The surface this nanobody covers belongs to a helix-turn-helix domain-containing protein from Curtobacterium. It takes in a loop rich in arginine and leucine, a proline-containing loop that runs into a strand, and a helix with two aspartates near its start.

Target sequence: MTVDAPMKTELPSPRLRRLLTLAETADALRKNESQLRWMIQQKTAPPHAKVGGRIYFDADLLAAWLDEQFEASA

Starting nanobody: EVQLVESGGGQVETGGSLRLSCQASGSISGLLFMAWFRQRPGKEREFVATINIGDGSTTYGSSVKGRFTISRDNAKSTVYLQMNSLKPEDTAVYYCYASSITYSSWGQGTQVTVSS

Residues are numbered sequentially along each chain, without an antibody numbering scheme. At the outset, the binder's F33 in CDR1 sits between the target's P47 loop and L61, while its framework residues F37 and F47 cover the helix. CDR3 hydrogen-bonds to target D58 and D60 and reaches the loop around target R18. All structures and binding outcomes here are computed predictions; none was measured.

## Variant 1: Y103W

Y103W enlarges a CDR3 tyrosine that only grazes target L16. In its presence, predicted binding appears unaffected, and the starting sequence remains the working design. The tryptophan just brushes target R18, so the larger ring probably buries little extra surface.

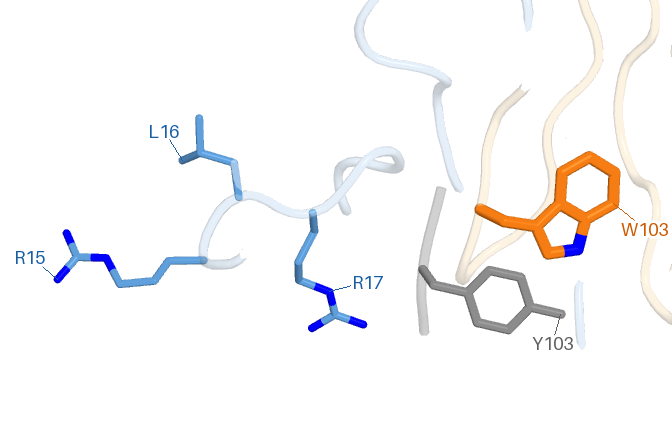
Y103W near target R15, L16 and R17, with the old side chain in gray, the new one in orange and target residues in blue. Throughout, dashed lines are the polar contacts of just the one model drawn; the text follows the consensus of the predictions, so the two can differ.

## Variant 2: F33I and S99N

F33I replaces the ring that rests against target P47, H48, A49, D58 and L61, and S99N replaces a CDR3 serine hydrogen-bonded to target D58. With both in place, predicted binding is weaker than for the working design, which is kept. The complex cannot be modelled reliably. Lost aromatic packing or a disturbed hydrogen bond could each be responsible.

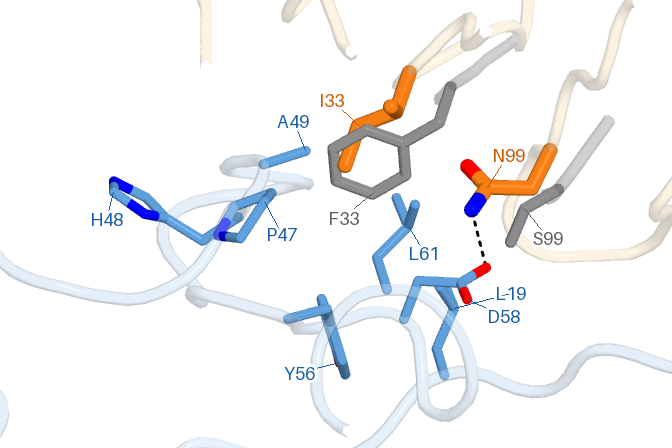
F33I and S99N beside target P47, H48, A49, D58 and L61.

## Variant 3: F33G and S105D

F33G removes the same central side chain entirely, while S105D adds a charge at a CDR3 position with no lasting target contact. The predicted effect is to reduce binding, and neither is retained. No dependable binding geometry emerges. Glycine would plausibly leave a cavity, though the aspartate may also contribute.

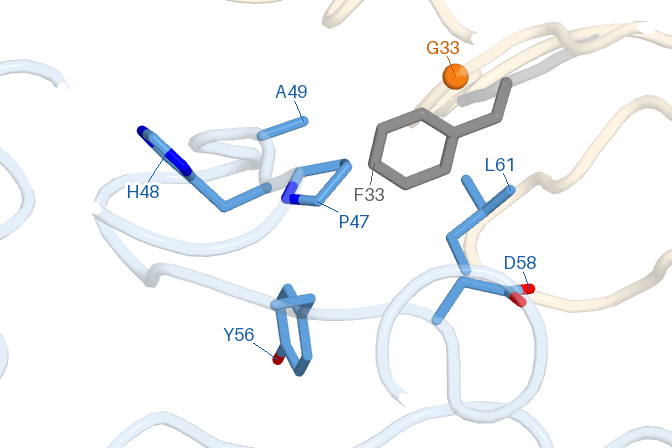
F33G among target P47, H48, A49, Y56, D58 and L61.

## Variant 4: F33Y, S99M and S100L

F33Y adds a hydroxyl to the central ring, S99M removes the hydroxyl bonded to target D58, and S100L enlarges a CDR3 serine that skims target L19. In their presence, predicted binding appears diminished, so the working design stands. The binder's placement is uncertain. Methionine is a poor partner for a carboxylate, but its effect cannot be separated from the others.

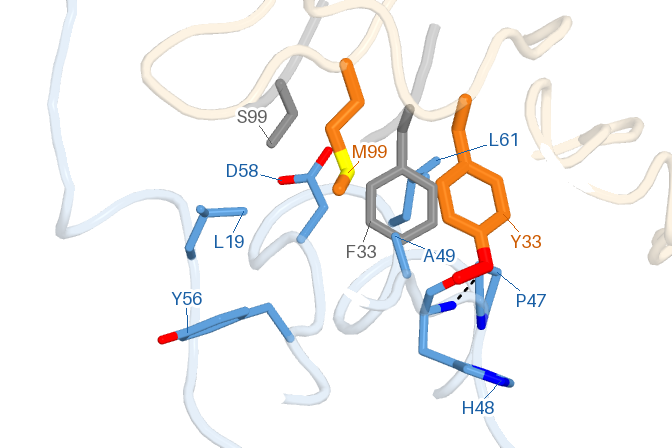
F33Y and S99M near target L19, P47, D58 and L61.

## Variant 5: Y103L

Y103L puts an aliphatic side chain where tyrosine grazes target L16. With it in place, computed binding is about the same as for the working design, and it is not adopted. The leucine lies against target R15, and binder W106 gains contact with target M7. Extra contacts evidently need not bring a net benefit.

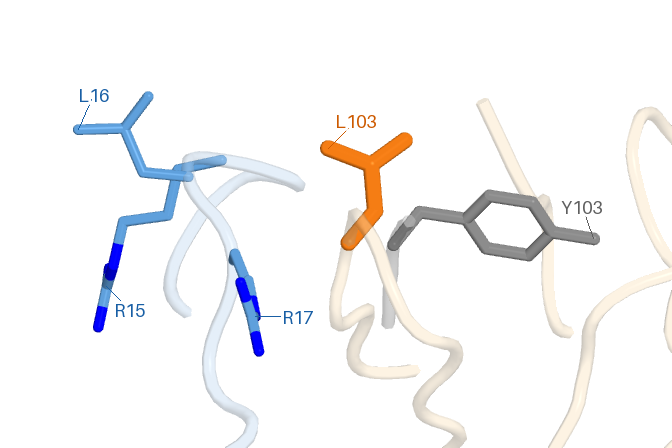
Y103L alongside target R15, L16 and R17.

## Variant 6: Y103R

Y103R gives the same lightly engaged position a positive charge. This does essentially nothing to predicted binding, so tyrosine stays. The arginine makes only glancing contact with target R18. Since aromatic, aliphatic and charged side chains fare alike, position 103 is probably largely exposed at this stage.

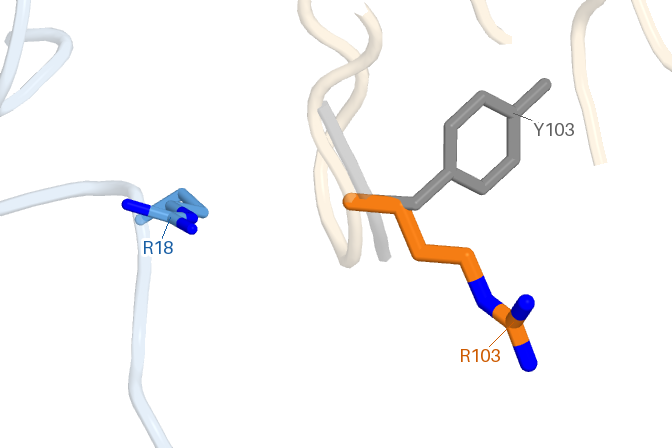
Y103R near target R18, with the old binder superimposed on the new pose.

## Variant 7: T102Y

T102Y enlarges a CDR3 threonine in faint contact with target R15, L16 and R17. In its presence, modelled binding appears unaffected, and the working design is unchanged. Tyrosine meets the same residues just as lightly, suggesting that its ring finds no pocket.

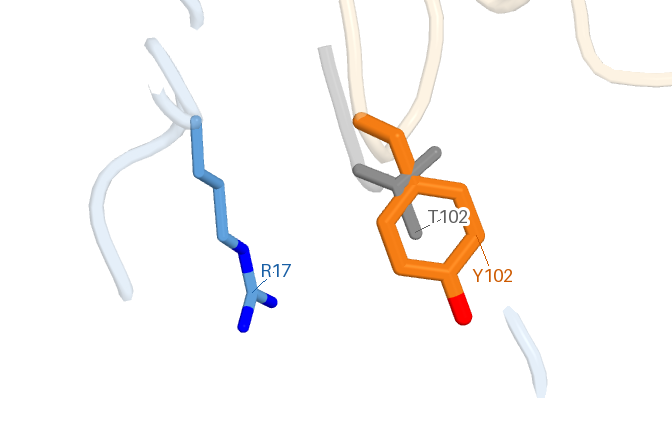
T102Y next to target R17.

## Variant 8: T50L, Y97N and Y103D

T50L alters a CDR2 residue resting on target P47 and L61. Y97N shortens a CDR3 tyrosine that lies against and hydrogen-bonds to target D58 and D60, and Y103D replaces the ring near target L16. With these in place, predicted binding is weaker, and all are discarded. The model gives no trustworthy arrangement. Position 103 has been tolerant, so suspicion falls more on 97 or 50.

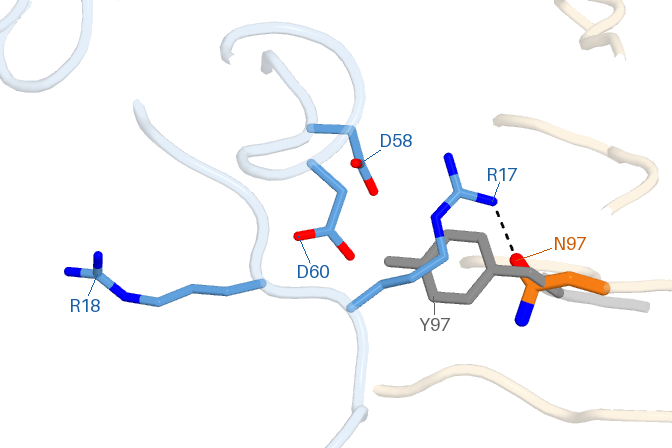
Y97N with target R17, R18, D58 and D60.

## Variant 9: N52I and S104E

N52I replaces a CDR2 asparagine hydrogen-bonded to the backbone of target H48, and S104E replaces a CDR3 serine lying against target R18. The pair does essentially nothing to predicted binding and is not kept.

The isoleucine contacts target P47 and A49, and binder F33 gains contact with target F57. The glutamate forms a salt bridge with target R18 but also approaches the negative charge of target D60. Gains and losses may cancel, with packing replacing a hydrogen bond and repulsion offsetting attraction.

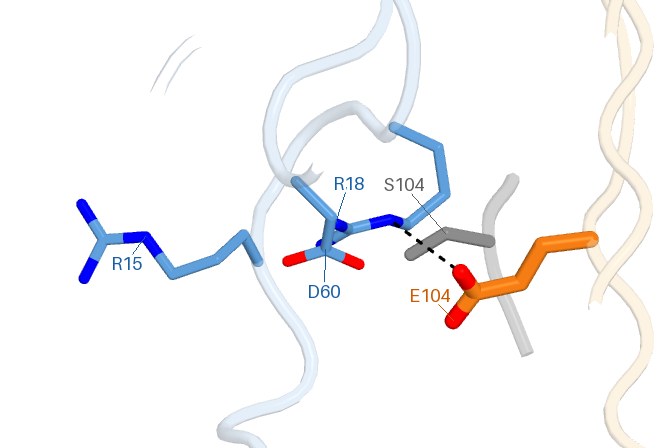
S104E with target R15, R18 and D60.

## Variant 10: N52W and Y97F

N52W puts a bulky ring in place of the amide bonded to target H48, while Y97F removes the hydroxyl bonded to target D58 and D60. In their presence, predicted binding appears diminished, and both are dropped. The new contacts cannot be assigned reliably. Lost hydrogen bonds or crowding by tryptophan are both reasonable explanations.

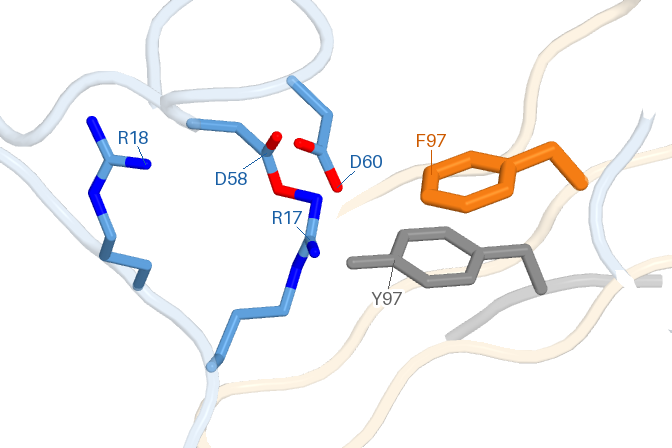
Y97F near target R17, R18, D58 and D60.

## Variant 11: F33M and Y97L

F33M replaces the ring between target P47 and L61, and Y97L replaces the ring at target D58 and D60. With both in place, computed binding is weaker than for the working design, which carries on. The binder has no well-defined position. These side chains may fill the space less well than flat rings, and leucine cannot hydrogen-bond to the aspartates.

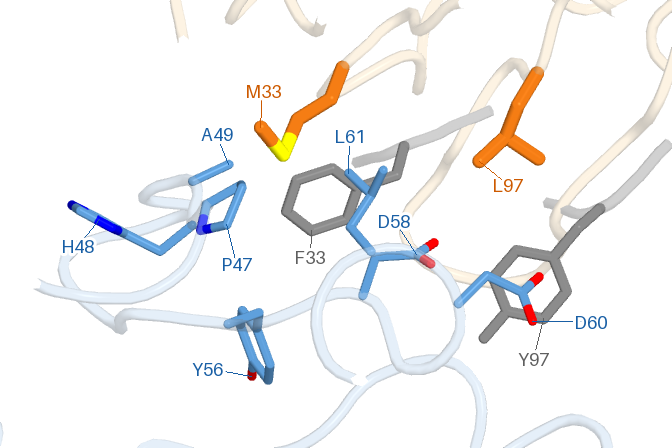
F33M and Y97L beside target P47, H48, D58, D60 and L61.

## Variant 12: F33Y, T50Q and S105V

F33Y and T50Q alter two residues that share target P47 and L61, while S105V changes one without a steady partner. Their predicted effect is to reduce binding, so none is retained. The modelled complex is too uncertain to interpret, although added polar groups may be costly on this nonpolar patch.

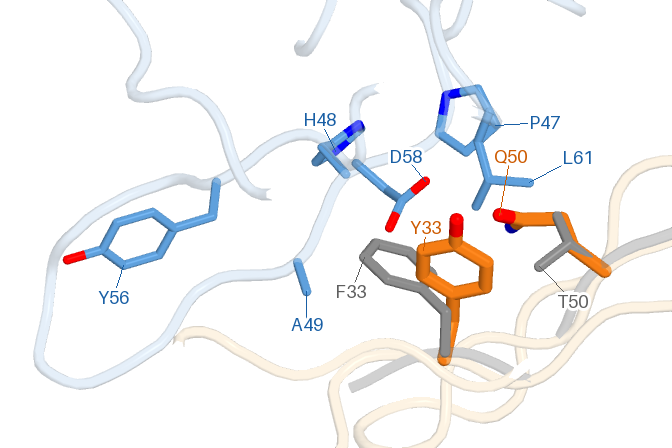
F33Y and T50Q near target P47, H48, D58 and L61, with the variant superimposed on the earlier design's pose.

## Variant 13: T102R and S104Q

T102R replaces the threonine that skims target R15, L16 and R17, and S104Q lengthens the serine against target R18. In their presence, predicted binding appears enhanced, and this becomes the working design.

The arginine only brushes target R15 and L16, whereas the glutamine keeps contact with target R18 and adds a hydrogen bond to it. A neutral amide may engage that arginine without the repulsion glutamate would meet from target D60. Neither mutation is tested alone, however, so the credit belongs to the pair.

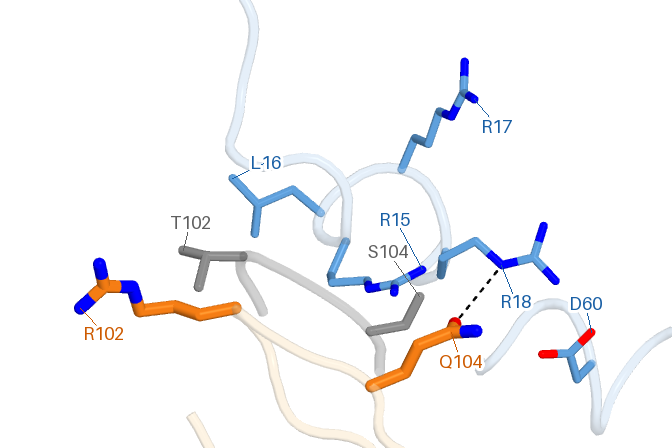
S104Q and T102R with target R15, L16, R17, R18 and D60.

## Variant 14: T59W

T59W enlarges a CDR2 threonine whose only contact is target P47. With it in place, predicted binding is stronger than for the working design, and the mutation is carried forward.

The tryptophan spreads across target P46, P47 and H48 and hydrogen-bonds to the backbone of target A45. Proline rings stack well on aromatic faces, and the indole NH can donate to a backbone carbonyl. That combination probably explains the gain, which comes even though binder Q104 loses its hydrogen bond to target R18.

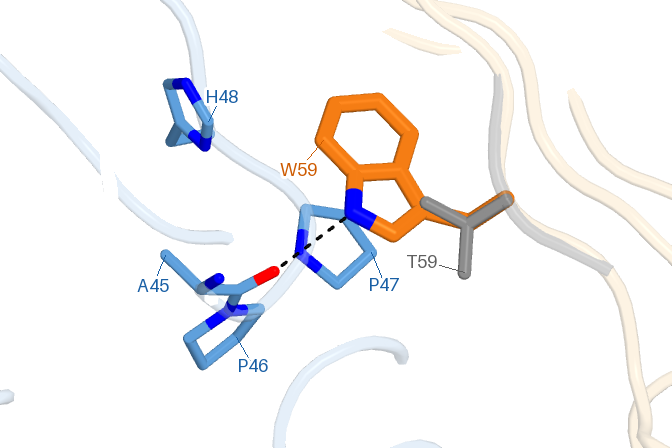
T59W with target A45, P46, P47 and H48, the old binder superimposed on the new pose.

## Variant 15: T50I, I101Y and Y103W

T50I makes the residue on target P47 and L61 more hydrophobic. In CDR3, I101Y replaces an isoleucine that now only grazes target L19 and V51, and Y103W replaces a tyrosine that now has no steady contact. The predicted effect is to improve binding, and all three join the working design.

Binder I50 keeps the same partners, Y101 lies against target L16 and L19, and the backbone of W103 hydrogen-bonds to target R18. The whole binder shifts. Its F47 leaves target L61 and gains target W65 and E68, its Y97 no longer rests on target D58, and its E46 approaches the like-charged target E71. Better hydrophobic coverage may outweigh that repulsion, but no single mutation can be credited.

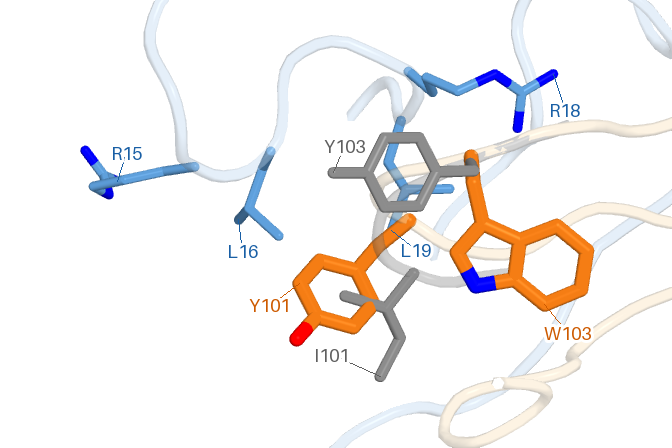
I101Y and Y103W near target R15, L16, R18 and L19, with the old binder superimposed on the new pose.

## Variant 16: W59T and Y101I

W59T and Y101I restore two starting residues, removing the rings that cover the target's proline loop and its L16 and L19. In their presence, predicted binding appears greatly diminished, so both rings stay. No reliable complex is obtained. The loss agrees with the benefit of W59 seen alone, while the share due to Y101 remains unresolved.

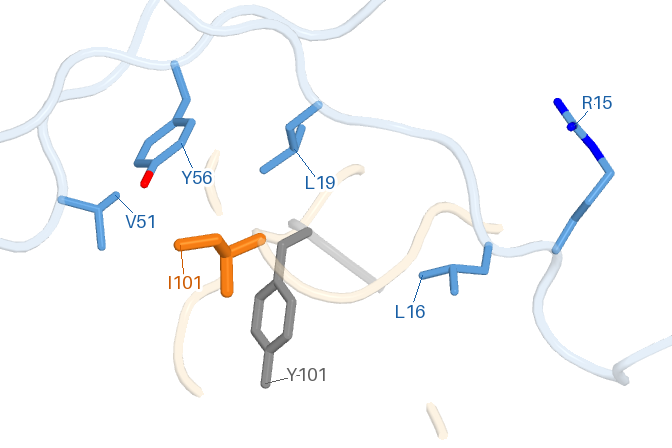
Y101I among target R15, L16, L19, V51 and Y56.

## Variant 17: S99R

S99R replaces the small serine hydrogen-bonded to target D58 with a long, positive side chain. With it in place, predicted binding is weaker than for the working design, and serine is retained.

The arginine forms a salt bridge with target D58, hydrogen-bonds to the backbone of target R17, and lies against both and target L19. Meanwhile, binder Y97 and the S100 backbone lose their hydrogen bonds to target R18, and Y101 loses target L16. Making room for arginine seems to cost the neighbouring residues more than the salt bridge returns.

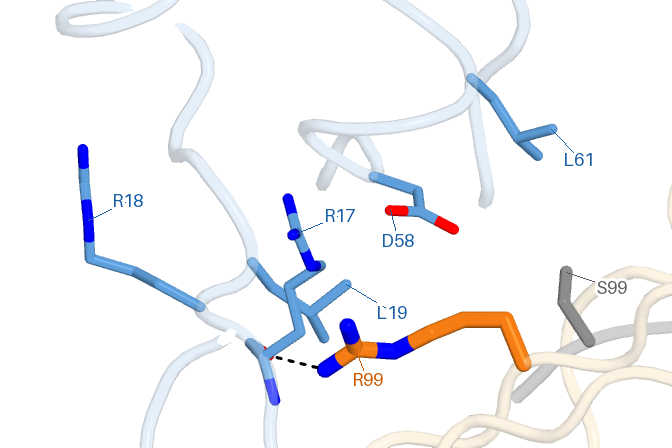
S99R with target R17, R18, L19, D58 and L61.

## Variant 18: F33H, I50F and Y101W

F33H makes the central ring smaller and more polar, I50F adds bulk against target P47 and L61, and Y101W enlarges the ring on target L16 and L19. Their predicted effect is to reduce binding sharply, and all are rejected. The binder cannot be placed with confidence. All three new side chains are aromatic, which suggests that size and polarity matter beyond simply having a ring.

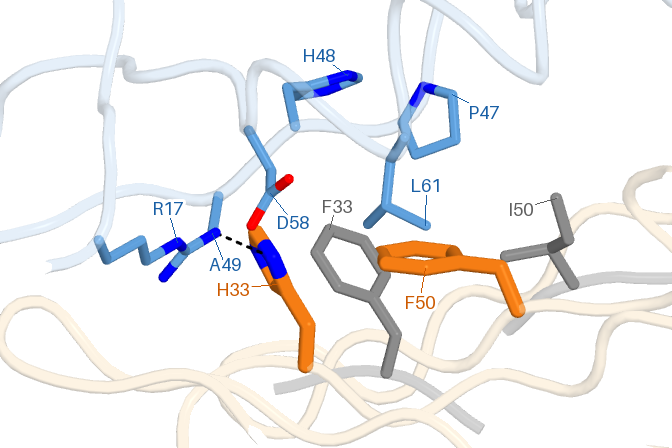
F33H and I50F near target P47, H48, A49, D58 and L61.

## Variant 19: S100R

S100R enlarges a CDR3 serine whose backbone now hydrogen-bonds to target R18. In its presence, predicted binding appears greatly diminished, and the working design keeps serine.

The backbone at position 100 bonds to target R17 instead. Binder Y97 loses its bond to target R18, Y101 loses target L16, and L32 in CDR1 loses target V51. As at position 99, arginine probably disturbs the fit of CDR3, and its charge may also be unwelcome beside an arginine-rich loop.

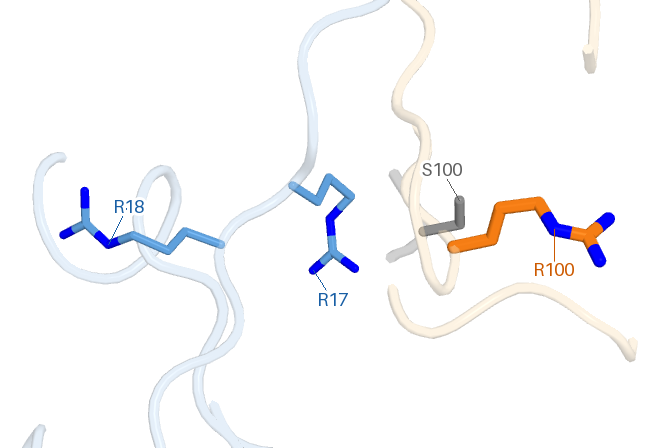
S100R beside target R17 and R18.

## What this target wants from a binder

The best design is variant 15, which carries T50I, T59W, I101Y, T102R, Y103W and S104Q. It is predicted to bind far better than the starting nanobody, and its interface is modelled with confidence.

Final sequence: EVQLVESGGGQVETGGSLRLSCQASGSISGLLFMAWFRQRPGKEREFVAIINIGDGSTWYGSSVKGRFTISRDNAKSTVYLQMNSLKPEDTAVYYCYASSYRWQSWGQGTQVTVSS

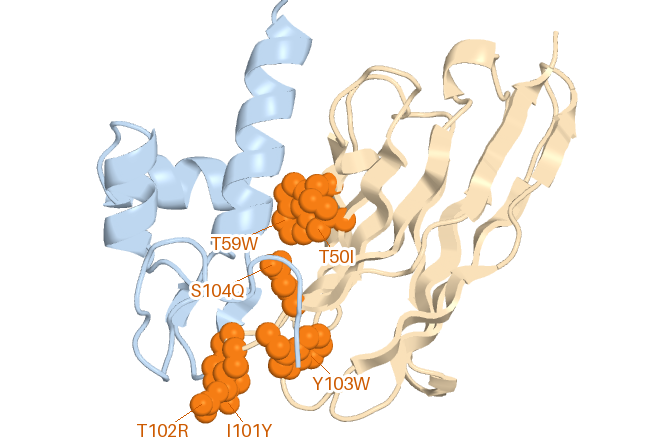
The final complex, with the target in pale blue, the binder in pale orange and side chains that differ from the start as orange spheres.

The predictions favor a hydrophobic centre, with binder F33 and I50 over target P47 and L61, and framework F37 and F47 along the helix. Every variant that changes F33 or Y97 fares worse, although always alongside other mutations, so keeping both is prudent. The clearest single gain is tryptophan at binder position 59, which covers the target's prolines and bonds to the adjacent backbone. On the other side, binder L32 and Y101 supply nonpolar surface around target L19.

At target R18 and D58, the predictions favor neutral hydrogen-bonding partners: tyrosine at binder position 97, small serines at 99 and 100, and glutamine at 104. Binder residues 102 and 103 bond to the target through their backbones, and their side chains appear tolerant when changed singly in the starting design.

The main things to avoid are arginine at 99 or 100, removal of the rings at 59 and 101 together and, more tentatively, cavities or added polarity in the hydrophobic centre. Neither new salt bridge comes with better predicted binding, so an added charge should be judged by the like charges it approaches and the contacts it displaces.